# Substitutions in a nanobody designed against an EthD domain protein

Target, an EthD domain-containing protein from Rhodobacterales: MGSERQDVKRTSFLAAKDGIERDDFIAYWTGIHAPIAAKLPGLVHYSISILDGAQALRSPGGREVIGFATLGFASDADVGPAVGSPEGAAAARDLENFAEEVLRFEVQDTVLID

Starting nanobody (VHH): QVQLVESGGGSVQAGGSLRLSCAASGNTSSLKTVGWFRQGPGKEREGVASIMRIFGITYYTDSVKGRFTISQDNAKNTIYLQMNSLKPEDTAMYFCAGSTEFIDDVRRPEEYDYWGRGTQVTVSS

The two are predicted to dock like this:
């Protein structure tokens, strides 16, 4: 029996800022922003999920939510230092260049298959 | 197919200003990043500044921060480099370069697909 691992995950749903087309948003997010965010100390998981075009989730301003990013840490204690680090500040500043954060959840999940 | 043509070079006294222009033509909608590079006598080509056109995000090499400004006029398909407080060390051939990809720095000329022929800037003391 393998041990069940419980990660603390932070999931952010993003829409593009006004004037940014979907394809440019995705290209910037995955190509420019993601490498910046990947430098957060203590990360054990990082993924970006692009919603299928049939999804109807929208920001308060009516813009399409394009996808969500999930950052994972081994424990709650790791989140604050990561977010408060210089790398966390750089990621937060860069997010303002292209995205509106529509929703953010912090969850604890049990990883059953890696 | 994109063509880039630089203009605005010339001679100026130290402390002076010049504005370089890079006129883009052809399939200009494909240009995601435009940069300025320079090559001084006996030196390798080095990056100066770049702009990600859709996002307006700019990068500058340390030696020009606070003195040079890259900007764009999308209606004219033109990218500008405003050079203030010029120093003799800024003397170089300046090249406009373009890429069909977003590029978050200006250090690697091999990432740029299109190049102009250059315009000379000479700063005398």
């Amino acid at each position: 029996m393998g041990s069940e691992r419980q990660d603390v995950k932070r999931t952010s749903f993003l829409a593009a800022k006004d004037g940014i087309e979907r394809d440019d948003f995705i290209a910037y997010w995955t190509g420019i922003h993601a490498p910046i965010a990947a430098k957060l100390p203590g990360l054990v998981h990082y993924s970006i999920s692009i919603l299928d075009g049939a999804q109807a989730l929208r920001s308060p301003g009516g813009r399409e939510v394009i996808g969500f990013a999930t950052l994972g840490f081994a424990s709650d204690a790791d989140v604050g230092p990561a977010v408060g680090s210089p790398e966390g500040a750089a990621a937060a500043r860069d997010l303002e260049n292209f995205a509106e954060e529509v929703l953010r959840f912090e969850v604890q999940d049990t990883v059953l298959i890696d | 197919q994109v063509q880039l043509v630089e203009s605005g070079g010339g001679s100026v006294q130290a402390g002076g200003s010049l504005r370089l222009s890079c006129a883009a033509s052809g399939n200009t909608s494909s240009l995601k990043t435009v940069g300025w590079f320079r090559q001084g006598p006996g030196k390798e080509r080095e990056g100066v500044a770049s702009i990600m056109r859709i996002f307006g995000i700019t990068y500058y090499t340390d030696s020009v921060k606070g003195r040079f400004t890259i900007s764009q006029d999308n209606a004219k398909n033109t990218i500008y480099l405003q050079m203030n407080s010029l120093k003799p060390e800024d003397t170089a051939m300046y090249f406009c370069a373009g890429s069909t990809e977003f590029i978050d720095d200006v250090r690697r000329p091999e990432e740029y697909d299109y190049w102009g022929r250059g315009t000379q800037v000479t700063v005398s003391s």

The site is a mostly helical patch of the target, comprising D24, F25, A27, Y28, I32, N97 and F98, plus I20 on a loop. The starting binder meets it with K32 in CDR1, with M52, I54, F55 and I57 in CDR2, and with F102 and D104 in CDR3. Numbering runs sequentially along each chain, without an antibody scheme.

Every structure and outcome here is a computed prediction, not a lab measurement. Each mutant is built on the current lead and compared with it, and all substitutions are in the binder.

## M52N and V106L

M52 packs against target Y28 and I32, while V106 in CDR3 has no steady contact. The pair likely favors complex formation and becomes the current lead. N52 only grazes Y28, and L106 stays off the target. The methionine's packing seems dispensable, but the contacts do not explain the gain, and neither substitution can be credited alone.

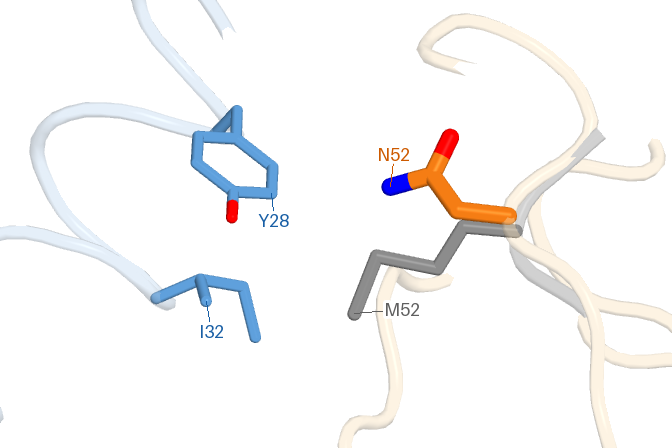
M52N near target Y28 and I32, with the old side chain in gray, the new one in orange and target residues in blue. The close-ups each come from a single predicted structure, whose polar contacts are dashed; the text goes by what most predictions agree on, which may be fewer bonds.

## F55I and F102Y

In the current lead, F55 rests against target I20, D24, Y28 and F98, and F102 against D24, A27, Y28 and I32. This mutant should bind far less tightly. No reliable pose emerges, possibly because isoleucine lacks a broad ring face, tyrosine adds a polar hydroxyl, or both.

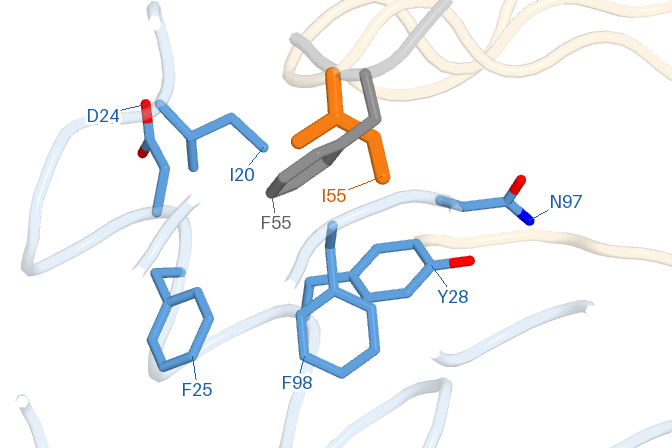
F55I among target I20, D24, Y28 and F98.

## I103F

I103 in CDR3 only brushes target I32. I103F is expected to weaken the complex greatly, and the binder has no dependable placement. So light a contact does not explain the loss, though a bulkier ring might disturb the loop that holds F102.

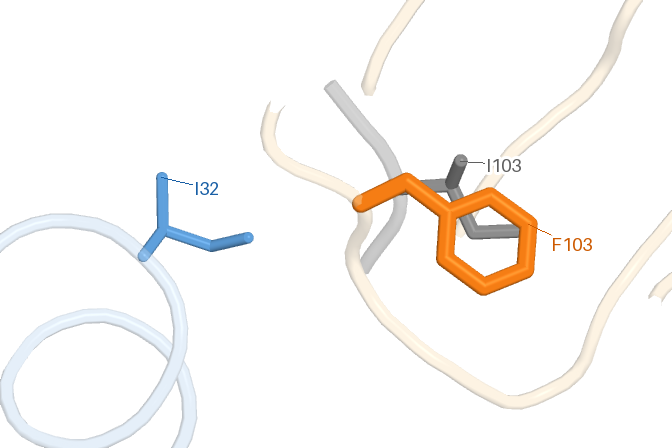
I103F beside target I32.

## N52Y and F55K

N52 grazes target Y28, and F55 lies against I20, D24, Y28 and F98. Carrying both substitutions, the binder forms a much weaker predicted interaction, with no convincing pose. Lysine brings a charge to a largely nonpolar patch, and tyrosine may crowd position 52. Either could be responsible.

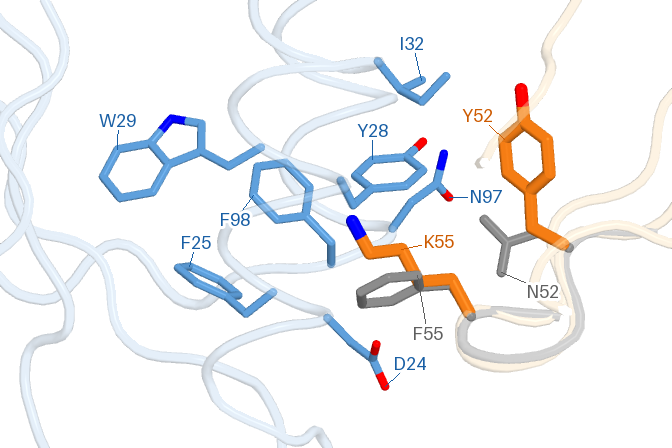
F55K and N52Y laid onto the earlier design's pose, near target D24, Y28, I32 and F98.

## I54V and I57V

I54 packs on target D24, and I57 on Y28 and N97. Together, these substitutions improve predicted affinity and are carried forward. The valines keep the same partners. Each is one carbon smaller but still nonpolar and β-branched, so CDR2 may fit more comfortably, though their separate effects are unknown.

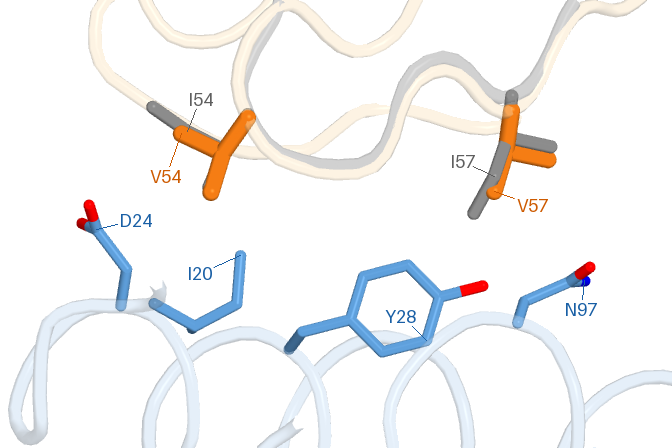
I54V and I57V with target I20, D24, Y28 and N97.

## K32H and F55H

Binder K32 forms a salt bridge with target D24, which F55 also touches along with I20, Y28 and F98. The modelled effect is a sharp reduction in binding, and the pose becomes uncertain. Histidine is shorter than lysine and mostly neutral, so it probably cannot keep the salt bridge. It is also smaller and more polar than phenylalanine, so both changes are suspect.

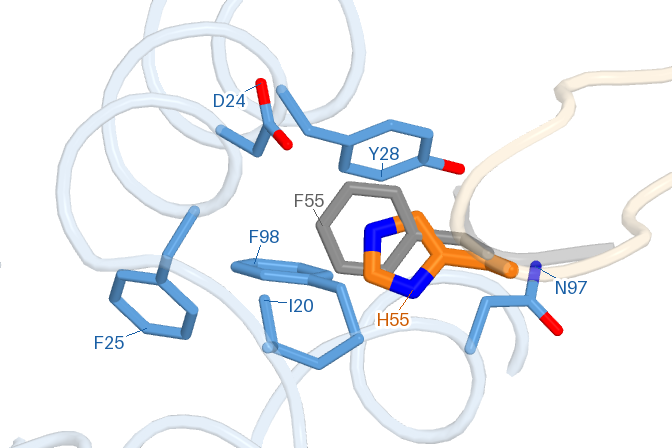
F55H laid onto the earlier design's pose, near target I20, D24, Y28 and F98.

## R108A

R108 in CDR3 makes no lasting contact with the target. R108A likely leaves complex formation about the same, and the current lead keeps its arginine. A108 makes no steady contact either, suggesting that this charge contributes little to the interface.

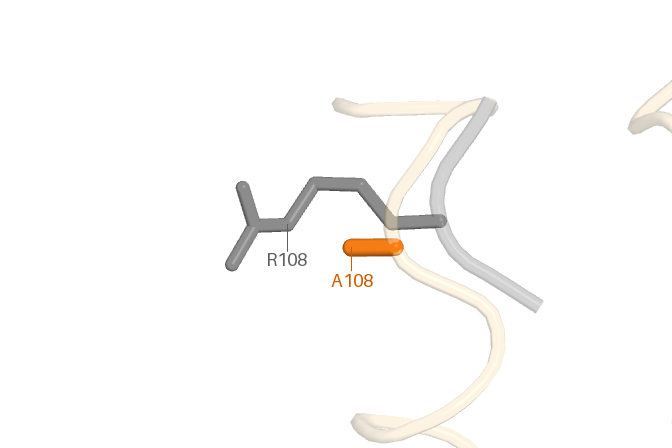
R108A, with no target residue close enough to draw.

## F55V and F102Y

F55 and F102 share target D24 and Y28, with F55 also reaching I20 and F98, and F102 reaching A27 and I32. The mutant should bind much less tightly than the current lead. It has no trustworthy pose. Valine probably covers too little of the patch, but its effect is entangled with the tyrosine's.

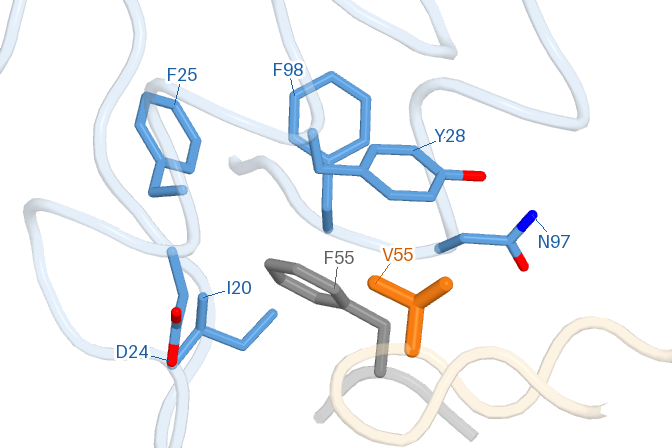
F55V near target I20, D24, Y28 and F98.

## F55H and F102Y

Both original rings press against target Y28 and D24. This pair is expected to weaken the complex severely, and no clear binding mode appears. Both replacements are aromatic but more polar, so ring shape alone may not be enough at one or both positions.

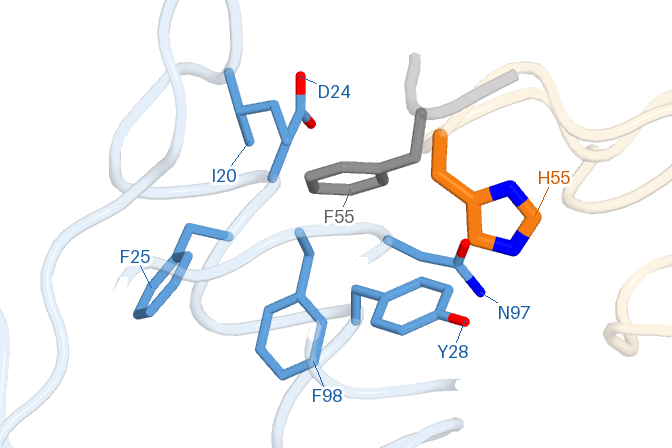
F55H among target I20, D24, Y28 and F98.

## F55V and I103F

F55 covers the patch around target I20 and F98, while I103 barely reaches I32. With this pair, the predicted interaction is far weaker and its geometry unresolved. I103F already gave a large loss alone, so this says little about V55.

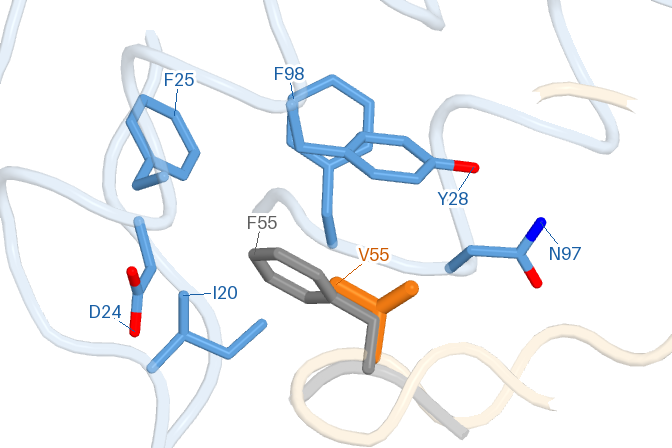
F55V facing target I20, D24, Y28 and F98.

## V54N

V54 packs against target D24. V54N sharply weakens predicted affinity, leaving no reliable pose. Asparagine could in principle hydrogen bond to aspartate, but both isoleucine and valine work here in the model. The position probably calls for nonpolar packing or a β-branched shape.

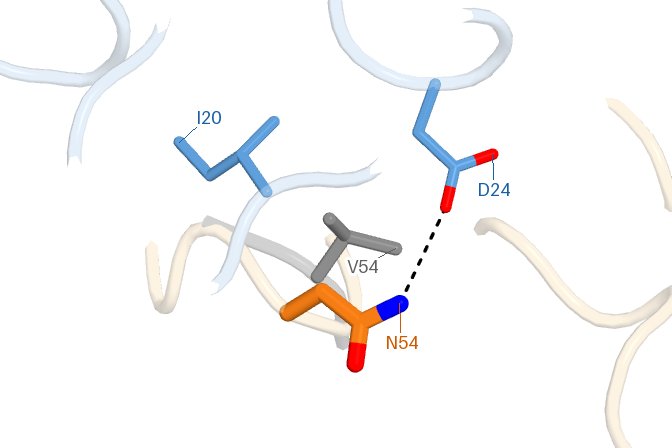
V54N beside target I20 and D24.

## F102Y

F102 sits against target D24, A27, Y28 and I32. The computed effect of this single substitution is a large drop in binding, with no settled pose. The only addition is a hydroxyl, which may lack room or be buried without a hydrogen bonding partner. F102Y could therefore account for the losses in the earlier pairs containing it.

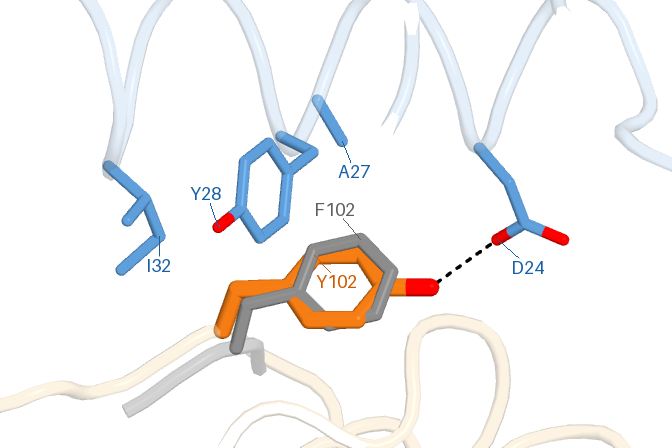
F102Y with target D24, A27, Y28 and I32.

## N52Q and F55Y

N52 lightly touches target Y28, which F55 contacts along with I20, D24 and F98. The pair likely disfavors complex formation strongly, and no convincing placement is found. A hydroxyl may suit the patch at position 55 poorly, but the longer amide at 52 cannot be ruled out.

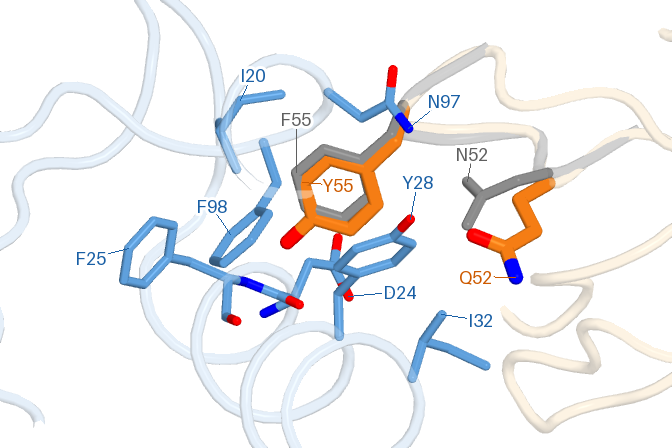
F55Y and N52Q laid onto the earlier design's pose, near target I20, Y28, I32 and F98.

## V57G

V57 packs on target Y28 and N97. The V57G mutant should bind far less tightly, and its pose is uncertain. Unlike isoleucine or valine, glycine offers no side chain for packing, and it may also make CDR2 too flexible.

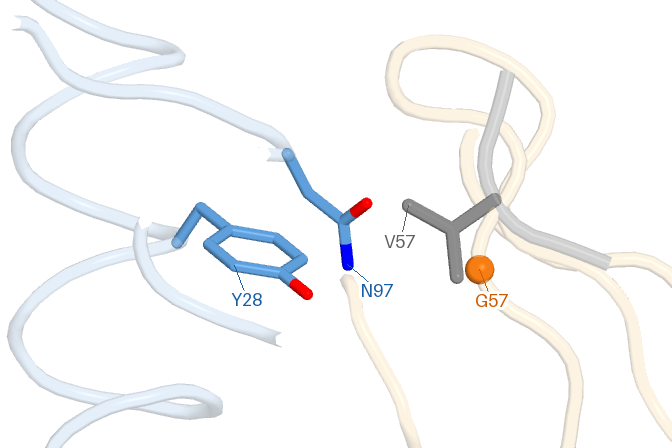
V57G near target Y28 and N97.

## F55W and F102I

F55 reaches target I20 and F98, F102 reaches A27 and I32, and both meet D24 and Y28. These substitutions are expected to weaken the complex greatly. No dependable pose remains. Both replacements are hydrophobic, so shape is a plausible cause: tryptophan may be too large, or isoleucine a poor substitute for a flat ring.

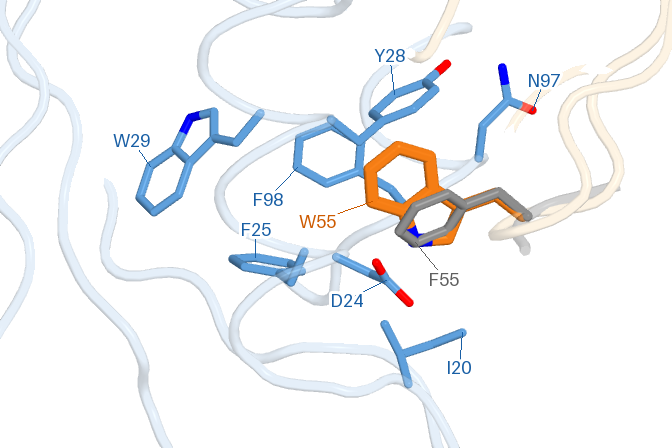
F55W laid onto the earlier design's pose, near target I20, Y28, W29 and F98.

## V54A and F102Y

V54 touches target D24, as does F102 along with A27, Y28 and I32. The binder carrying this pair forms a much weaker modelled interaction and has no clear placement. Alanine may give up useful packing, but F102Y is enough for such a loss, so V54A cannot be judged.

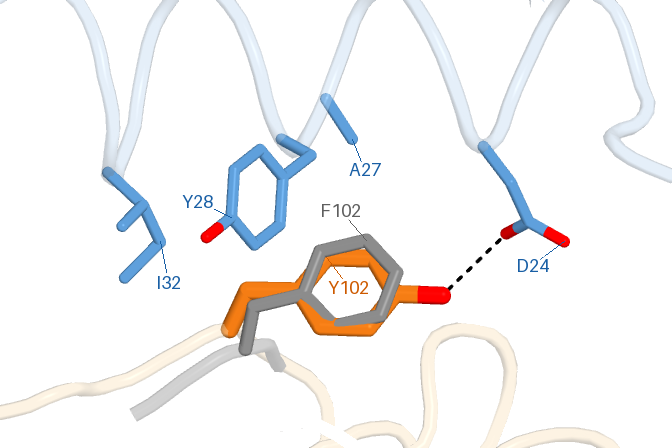
F102Y against target D24, A27, Y28 and I32.

## F55I and F102Y with V54 and V57

This pair again replaces the rings that contact target Y28 and its neighbors, now in a lead containing both CDR2 valines. It greatly weakens predicted affinity and yields no reliable pose. The valines do not rescue it, and the hydroxyl at 102 remains a sufficient explanation.

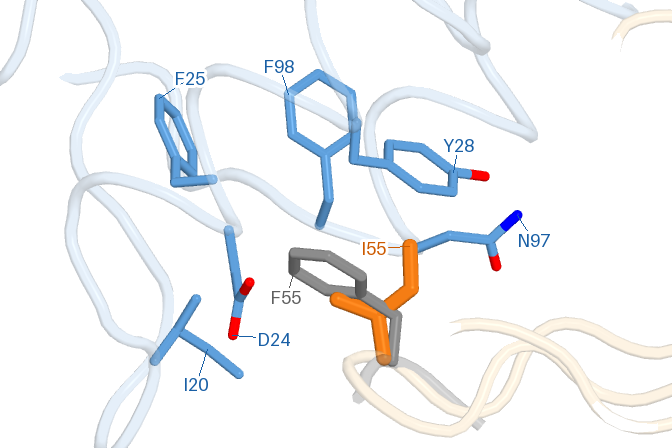
F55I laid onto the earlier design's pose, near target I20, D24, Y28 and F98.

## P109L

P109 in CDR3 has no steady contact with the target. P109L improves predicted binding and is kept. L109 also stays off the target, so contacts do not explain the gain. Removing proline's backbone constraint might let CDR3 settle more favorably.

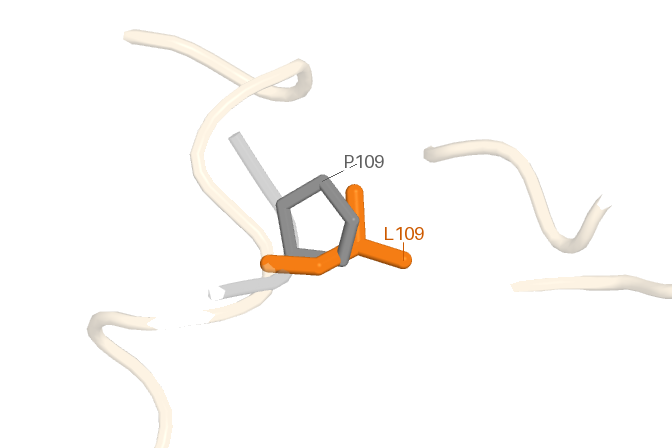
P109L, with no target residue near enough to show.

## The resulting design

The best design overall carries M52N, I54V, I57V, V106L and P109L. It is predicted to bind far better than the starting nanobody, with a confidently modelled interface.

Its sequence: QVQLVESGGGSVQAGGSLRLSCAASGNTSSLKTVGWFRQGPGKEREGVASINRVFGVTYYTDSVKGRFTISQDNAKNTIYLQMNSLKPEDTAMYFCAGSTEFIDDLRRLEEYDYWGRGTQVTVSS

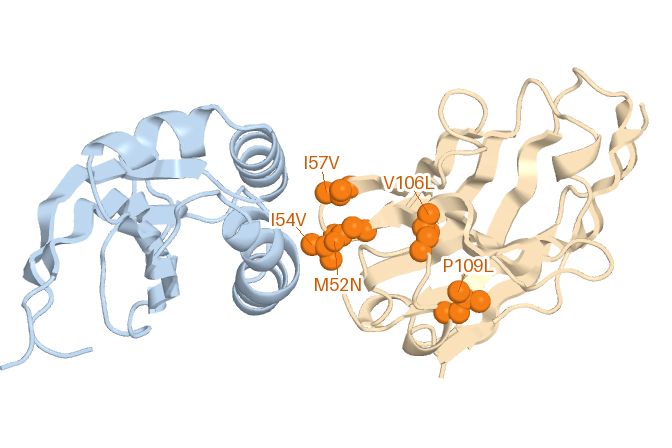
The whole final complex, with the target in pale blue, the binder in pale orange and side chains that differ from the start as orange spheres.

## What this target wants from a binder

The predictions favor a compact, mostly nonpolar surface around target Y28, carried by binder F55 and F102. The case for phenylalanine is clearest at 102, where even tyrosine is heavily penalized. Every mutant replacing F55 also fares badly, but each has a second substitution, so keeping F55 is prudent rather than a proven requirement.

Small, branched nonpolar side chains are favored at 54, against target D24, and at 57, against Y28 and N97. The best design also retains binder K32 for its salt bridge to D24, and binder D104 against target I32, although neither is tested alone.

The predictions argue against asparagine at 54, glycine at 57, tyrosine at 102 and phenylalanine at 103. Positions 52, 106, 108 and 109, with little or no contact in the best design, allow some change, and the predictions favor N52 together with L106, plus leucine at 109.